Shaping a nanobody against 5-carboxymethyl-2-hydroxymuconate isomerase

The target is 5-carboxymethyl-2-hydroxymuconate isomerase, a bacterial enzyme. The site is a stretch of beta strands and nearby loops, where hydrophobic side chains lie among charged ones. The binder is a 124-residue nanobody. All complexes here are modeled, and all outcomes are predictions rather than measurements.

Target sequence: MPHIVIEGPVSVEKFYQHFEVISRRQDDTIFKVKDVFINQEKDRVLLESIVVEDRILHVFYMVLTQQEMERVTVRLDPLTSPEKTAGVKRLIALIGHKLKSQHPDCRYSAHNLAGYLLP

Starting nanobody: QVQLQESGGGLVQAGGSLRLSCTVSGRTTGIVLDGWFRQAAGKGREFVAAMSWSSGSTYHTDSVKGRFTISKDSAKNTMYLQMNSLKPEDTAVYYCAHWPARNGGYDLENADNWGQGTQVTVSS

Predicted starting complex, target first:
């Protein structure tokens, strides 16, 4: 399961409040995240995500979970079950990077995306 | 049972605009796509655009990107294709299409459900 853990003073609510639409093309792959949702307790954010590669459109949710004041995980929603393609992994890595960039005192503490993470 | 009904086709001069509508009934729960294909005379049916119904996120084929916009009105269960800067090569029968919820990816070369089609003719 592709995932990223970010530790430090990090907030899914801040990510939600400052979210900017993603729409980019890299090589022949399209990445889009237009819509973002937060729950009532403000500790989970859902991102409806699109990756288009090889004429296949992957539509899936990524889930950002606030697991304590100093820990956020970025994971795929298992109920949408996307194929774990290079494009899907790149988009997860991009979300982790955006979250980390919003929270400069944080670090990647765990992941299984070594070839995909952005500094 | 998913049913699709197109409207809005017609004759328009090159450089003009036209908006197609598609009413879709019977959508199931989950992530579904709605979209448009077109078929010019003597050619195969080709993908034009698709939209995730829940989020409104869209994807357009390169030949129409920047000129055509897919959108929705959720209250009316209606999807639209706004076609601007029309060219004679856009002349075709336009079909609205639906992909029900599924695991894995959505094949943009073929949809599961189809409307009857509406003719768009772009004159010089």
């Amino acid at each position: 399961m592709p995932h990223i853990v970010i530790e430090g003073p990090v907030s899914v609510e801040k990510f939600y409040q400052h979210f900017e639409v993603i729409s980019r093309r890299q090589d022949d792959t399209i990445f889009k995240v237009k819509d973002v949702f937060i729950n009532q307790e403000k500790d989970r954010v859902l991102l409806e995500s699109i990756v288009v590669e090889d004429r296949i459109l992957h539509v899936f949710y990524m889930v950002l979970t606030q697991q304590e004041m100093e820990r956020v995980t970025v994971r795929l929603d298992p109920l949408t079950s996307p194929e774990k393609t290079a494009g899907v992994k790149r988009l997860i890595a991009l979300i982790g990077h955006k979250l980390k960039s919003q929270h400069p005192d944080c670090r990647y503490s765990a992941h299984n995306l070594a070839g995909y993470l952005l500094p | 049972q998913v049913q699709l009904q197109e409207s809005g086709g017609g004759l328009v001069q090159a450089g003009g605009s036209l908006r197609l509508s598609c009413t879709v009934s019977g959508r199931t729960t989950g992530i579904v796509l709605d979209g448009w294909f077109r078929q010019a005379a003597g050619k195969g049916r080709e993908f034009v655009a698709a939209m995730s119904w829940s989020s409104g996120s869209t994807y357009h084929t390169d030949s129409v990107k920047g000129r055509f916009t897919i959108s929705k009105d959720s209250a009316k269960n209606t999807m639209y294709l706004q076609m601007n800067s029309l060219k004679p090569e856009d002349t075709a029968v336009y079909y609205c299409a639906h992909w029900p919820a599924r695991n894995g990816g959505y094949d943009l070369e073929n949809a599961d459900n189809w409307g009857q089609g509406t003719q768009v003719t772009v004159s010089s």

Numbering is sequential along each chain, not by an antibody scheme. Initially, the nanobody's CDR1 touches the target's L57, V59 and Y61, CDR2 reaches its K32, E48 and I50, and CDR3 pairs backbone to backbone with its R55 and L57. Every replacement is in the nanobody, and each mutant is built on and compared with the incumbent, the best design so far.

Problem: What does G105R do in CDR3?

Solution: It scores about level with the incumbent and is not kept. Glycine only grazes the target, whereas arginine rests against the target's I56 and forms a salt bridge with its E83. The nanobody's G104 gains a backbone hydrogen bond to target V59, but CDR2 loses packing against target E48 and I50, perhaps cancelling the gains.

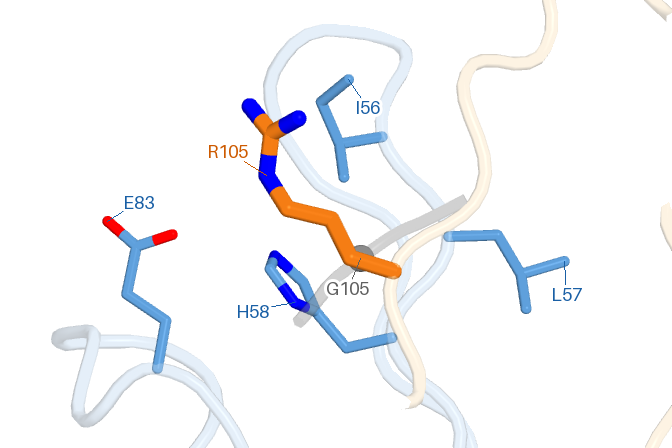
G105R beside target I56, L57, H58 and E83, with the old side chain gray, the new one orange and target residues blue. In every panel, a dashed line is a polar contact in that particular model; the description keeps to bonds found in a majority of the models.

Problem: How does N103M/G104A/L108E in CDR3 fare?

Solution: It scores far below the incumbent, with no reliable pose. Positions 103 and 104 have little contact to lose, but L108 lies against the target's R55 and L57. A charged glutamate may suit that greasy contact poorly, though the three replacements are not separated.

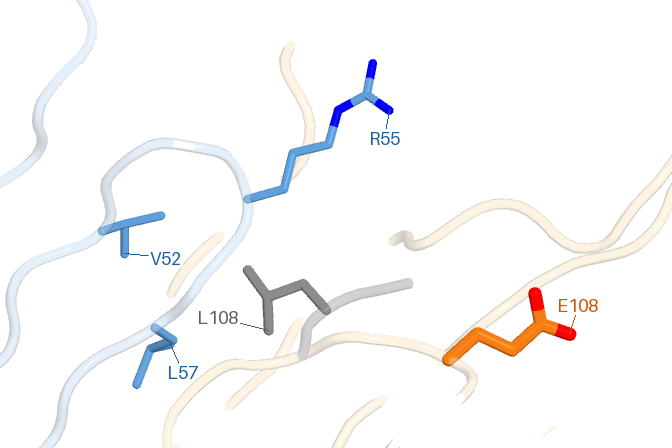
L108E overlaid on the incumbent's pose, near target V52, R55 and L57.

Problem: What about S57T/G105R, spanning CDR2 and CDR3?

Solution: Predicted binding hardly changes, so the incumbent stays. Threonine keeps serine's contact with the target's I50 and, with its extra methyl, also reaches target K32. Arginine again pairs with target E83. These added contacts bring no net gain.

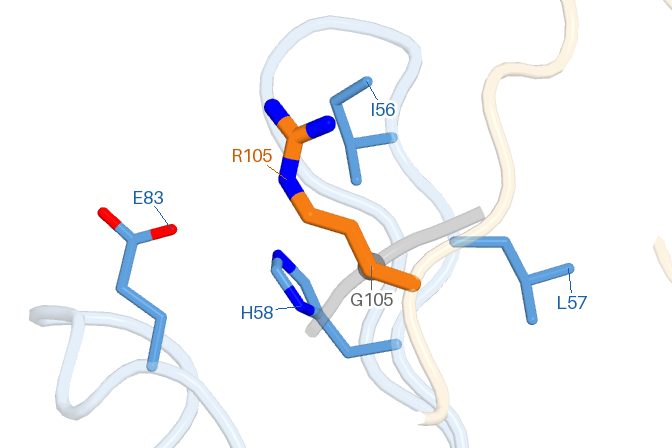
G105R with target I56, L57, H58 and E83.

Problem: What is the effect of T58A in CDR2?

Solution: It is predicted to stabilize the complex and becomes the incumbent. Threonine's backbone hydrogen-bonds to the target's K32, while alanine only brushes that residue and target I50. The nanobody's S54 also loses its hydrogen bond to target E48. The contacts do not explain this improvement.

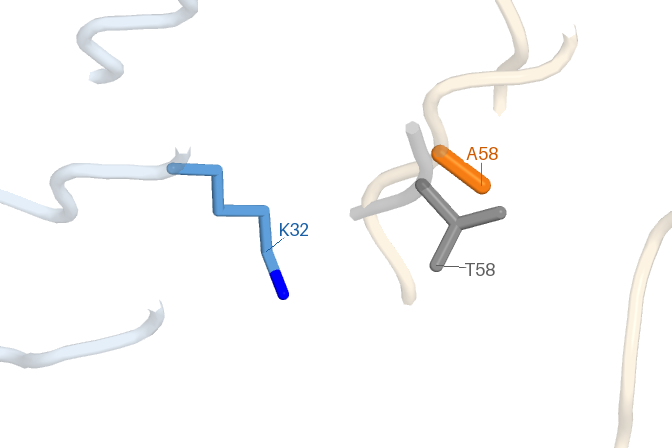
T58A next to target K32.

Problem: How does S52D/L108W, in CDR2 and CDR3, compare?

Solution: It is expected to hurt badly, and no dependable complex emerges. S52 hydrogen-bonds to the target's E48, so aspartate would bring like charges together. Tryptophan may also be too bulky for leucine's place against target R55 and L57.

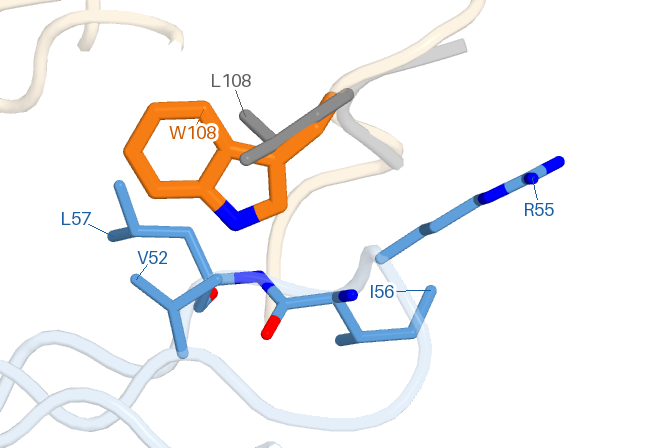
L108W superimposed on the incumbent's pose, with target V52, R55, I56 and L57.

Problem: What happens with Y59R/Y106W, one in CDR2 and one in CDR3?

Solution: The mutant is predicted to bind far worse, and its placement is uncertain. Y59 covers the target's I30 and V52, and Y106 its L57 and V59. Arginine puts charge on one hydrophobic patch and tryptophan adds bulk at the other, so either could be responsible.

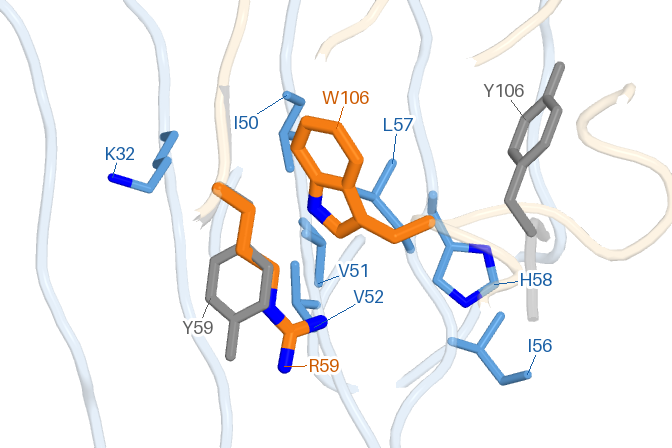
Y106W and Y59R overlaid on the incumbent's pose, near target K32, I50, V52 and L57.

Problem: And S57Y/Y106V, in the same two loops?

Solution: This pair is predicted to destabilize the complex greatly, leaving no trustworthy pose. Tyrosine may crowd the spot where serine meets the target's I50, while valine is probably too short to cover target L57 and V59 as the ring does.

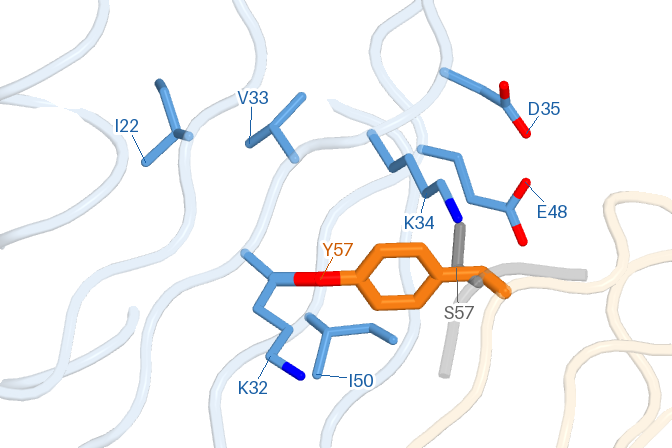
S57Y among target K32, K34, D35, E48 and I50.

Problem: What comes of S54R/Y106F/E109D across CDR2 and CDR3?

Solution: It scores above the incumbent, and all three replacements carry forward. Serine 54 scarcely reaches the target, but arginine forms salt bridges with the target's D35 and E48 and a hydrogen bond to its Y61. Phenylalanine preserves tyrosine's contacts, suggesting the hydroxyl is dispensable. The shorter aspartate loses packing against target R55 but keeps the salt bridge. Arginine's charge pairing is a plausible, though not isolated, source of the gain.

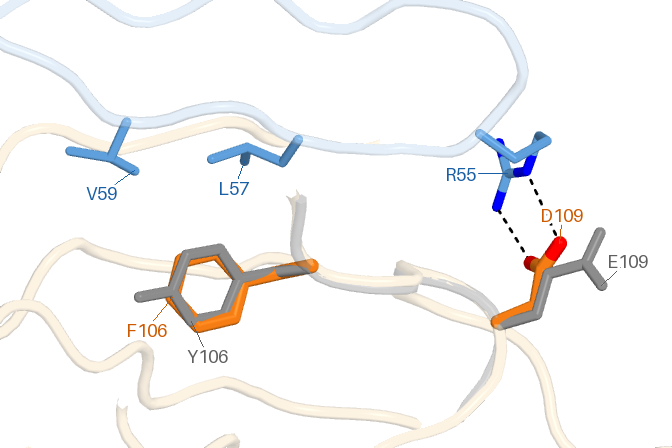
Y106F and E109D with target R55, L57 and V59.

Problem: How do the CDR3 neighbors D107Y/L108D fare?

Solution: They are expected to hurt severely, and the mutant finds no convincing pose. Tyrosine is much larger than the aspartate touching the target's I56. At 108, a short acid replaces leucine's hydrophobic contact with target L57, which may be costly.

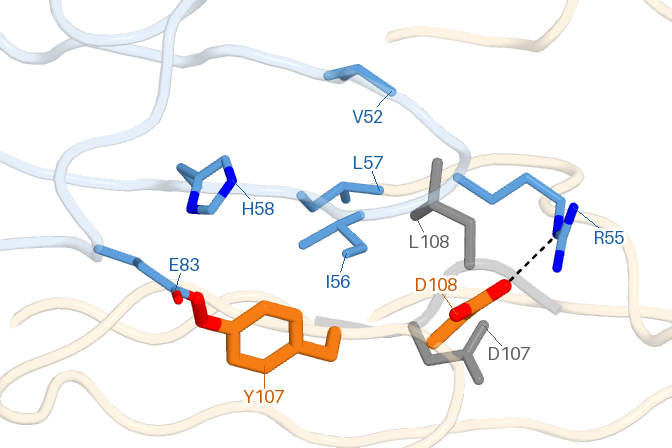
D107Y and L108D near target R55, I56, L57 and H58.

Problem: What does L33Y/A58W/Y59N do in CDR1 and CDR2?

Solution: It scores far below the incumbent and cannot be placed reliably. Large rings replace the leucine touching the target's L57 and the alanine near its K32, while asparagine removes the ring over target I30 and V52. Crowding and lost hydrophobic cover are both plausible causes.

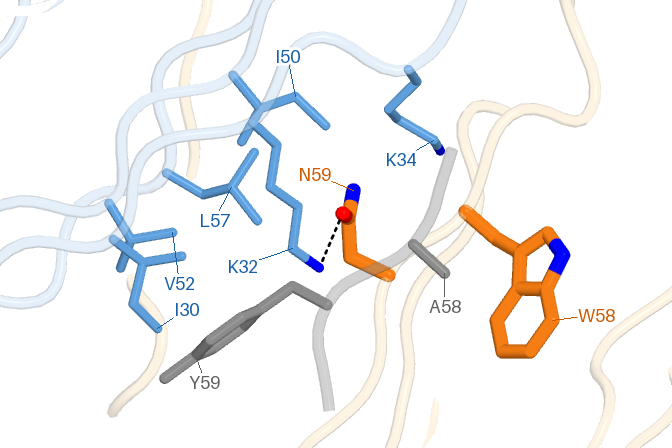
Y59N and A58W with target I30, K32, I50 and V52.

Problem: What about A58E/G105Y/D107G in CDR2 and CDR3?

Solution: Far worse binding is predicted, with no credible pose. Glutamate lands near the target's K32, but any attraction fails to rescue the mutant. Tyrosine adds a rigid ring beside target H58, and glycine removes the side chain touching target I56, possibly loosening the loop.

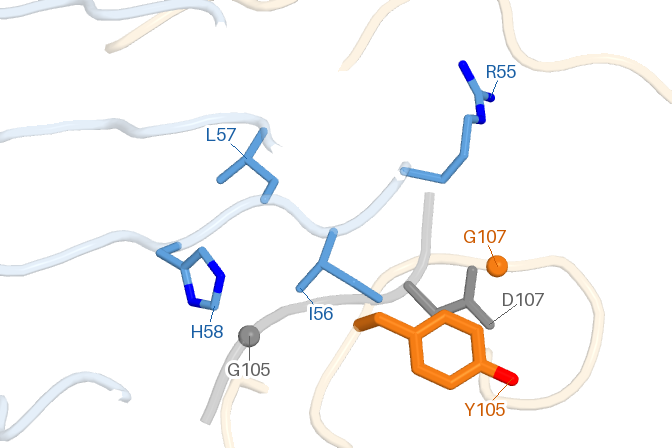
G105Y and D107G laid onto the incumbent's pose, beside target R55, I56, L57 and H58.

Problem: How does L33F/R54G/Y59D in CDR1 and CDR2 compare?

Solution: It is predicted to destabilize the complex sharply, and the pose is unresolved. Glycine cannot make arginine's salt bridges to the target's D35 and E48, aspartate puts charge by target I30 and V52, and phenylalanine enlarges the side chain facing target L57. Any of these could contribute.

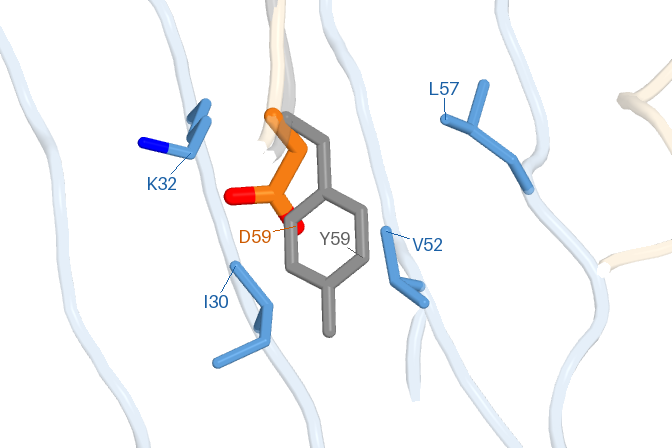
Y59D overlaid on the incumbent's pose, with target I30, K32, V52 and L57.

Problem: What does S57A do in CDR2?

Solution: It scores about even with the incumbent and is set aside. Serine here only skims the target's K34, E48 and I50, while alanine settles against target K34. The hydroxyl seems to matter little in this design.

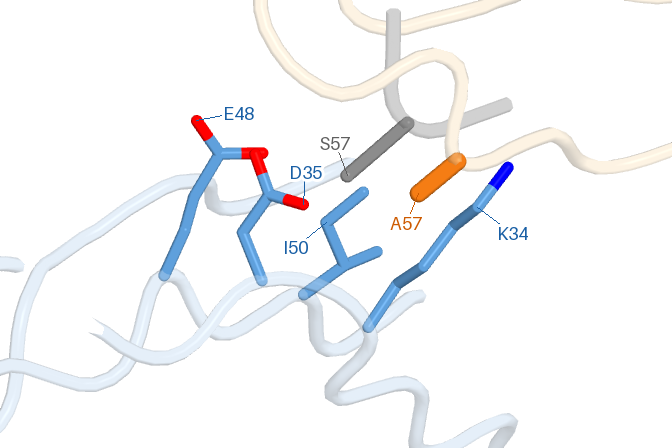
S57A beside target K34, D35, E48 and I50.

Problem: What is the effect of G105R/D112N in CDR3?

Solution: The pair is expected to help and joins the incumbent. Arginine lies along the target's I56 and H58, which glycine hardly reaches. The nanobody's G104 gains a backbone hydrogen bond to target V59, and its S57 meets target K34. Position 112 has no lasting target contact before or after. Since G105R was neutral earlier, the gain may depend on D112N or on the replacements adopted in between.

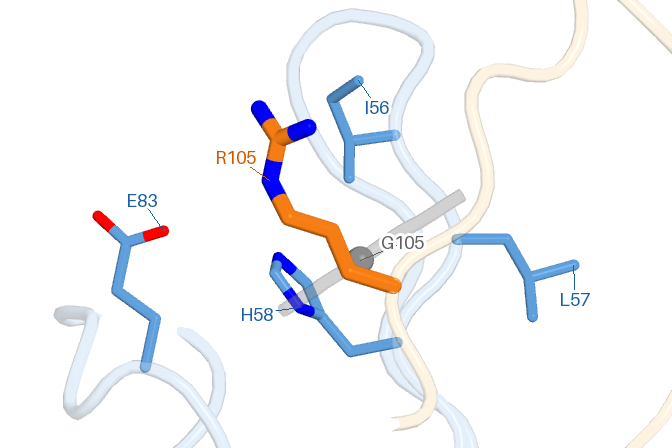
G105R near target I56, L57, H58 and E83.

Problem: How does S52N/R54N/D109L fare across CDR2 and CDR3?

Solution: It is predicted to bind much worse. Asparagine 52 keeps the hydrogen bond to the target's E48, but asparagine 54 drops arginine's bond to target Y61 and makes no stable contact. Leucine touches target R55 without aspartate's salt bridge. Losing these polar links probably accounts for the decline.

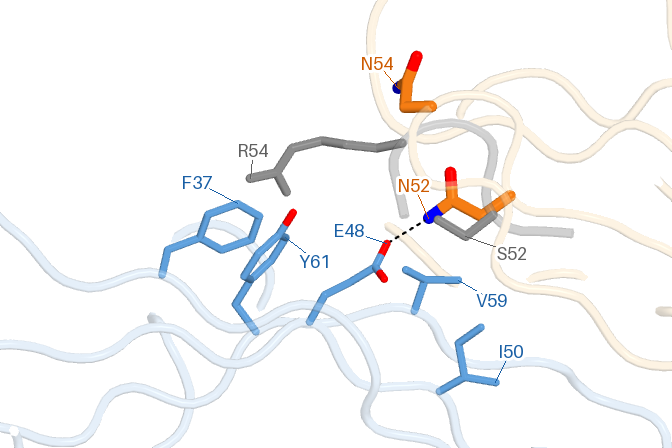
S52N and R54N with target F37, E48, I50, V59 and Y61.

Problem: What happens with S55R/S57M/F106L in those loops?

Solution: It scores well below the incumbent, a large loss. Arginine 55 trades serine's hydrogen bond to the target's E48 for one to its Y61, which the nanobody's R54 loses. Methionine spreads from target K34 to E48, S49 and I50. Leucine gives up phenylalanine's contact with target V59, and the nanobody's L33 leaves target L57. The added CDR2 bulk may displace more useful contacts.

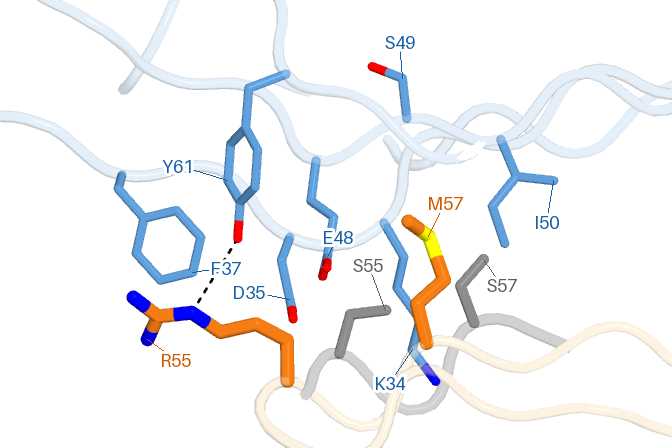
S57M and S55R among target K34, F37, E48, I50 and Y61.

Problem: What does S52V/A111P, in CDR2 and CDR3, do?

Solution: It is predicted to stabilize the complex and takes over as incumbent. Valine exchanges serine's hydrogen bond to the target's E48 for hydrophobic contact with its I50 and V59. The nanobody's S57 now hydrogen-bonds to that glutamate, and its R54 regains salt bridges to target D35 and E48, which were absent from the preceding incumbent's model. Position 111 stays off the target, though proline might stiffen the loop, so the credit cannot be divided.

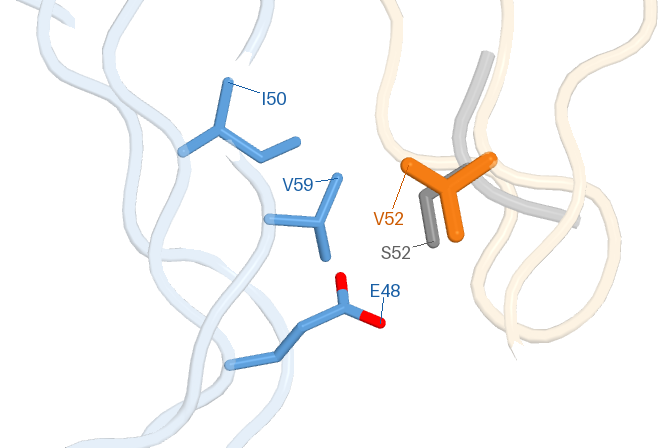
S52V with target E48, I50 and V59.

Problem: How does S57D/R105I, in the same loops, compare?

Solution: It is expected to hurt greatly. Aspartate loses serine's hydrogen bond to the target's E48 and brings a like charge near it. Isoleucine loses arginine's contact with target I56 and the salt bridge it makes to target E83 in this incumbent. Both changes plausibly worsen the charge match.

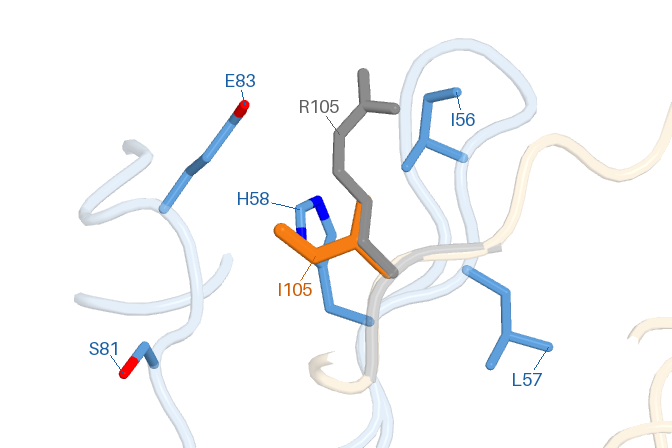
R105I beside target I56, L57, H58, S81 and E83.

The best design overall carries S52V/S54R/T58A/G105R/Y106F/E109D/A111P/D112N. It is predicted to bind far better than the starting nanobody, with a confidently modeled interface.

Final nanobody: QVQLQESGGGLVQAGGSLRLSCTVSGRTTGIVLDGWFRQAAGKGREFVAAMVWRSGSAYHTDSVKGRFTISKDSAKNTMYLQMNSLKPEDTAVYYCAHWPARNGRFDLDNPNNWGQGTQVTVSS

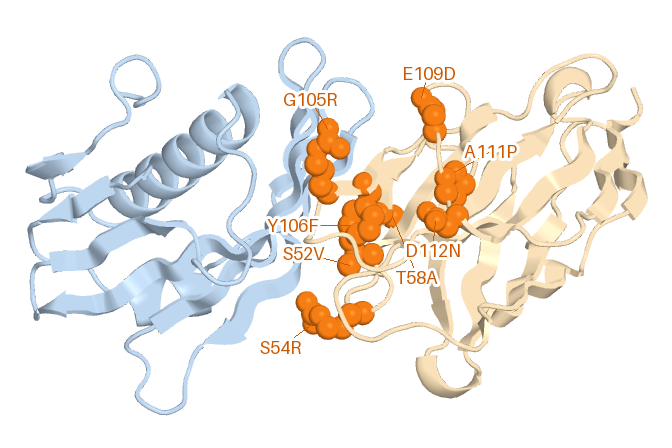
The whole final complex, with the target pale blue, the binder pale orange and side chains that differ from the start as orange spheres.

The predictions favor a CDR3 whose backbone pairs with the target's R55, L57 and V59, surrounded by well-fitted hydrophobic side chains. On the nanobody, that means leucine at 33 and 108, phenylalanine or tyrosine at 106, valine at 52 against target I50 and V59, and tyrosine at 59 over target I30 and V52.

Around that core they favor complementary charges: arginine at 54 for target D35 and E48, arginine at 105 near target E83, an acid at 109 for target R55, and framework D62 for target R25. Nanobody positions 55, 57 and 58 do best small, with serines at the first two bonding to target E48.

The predictions disfavor acids at nanobody positions 52 and 57, charge or extra bulk at 108, loss of the ring at 59 or 106, and large side chains at 33, 55, 57 and 58. Each warning comes from mutants with several replacements, so the blame on any one position remains an inference.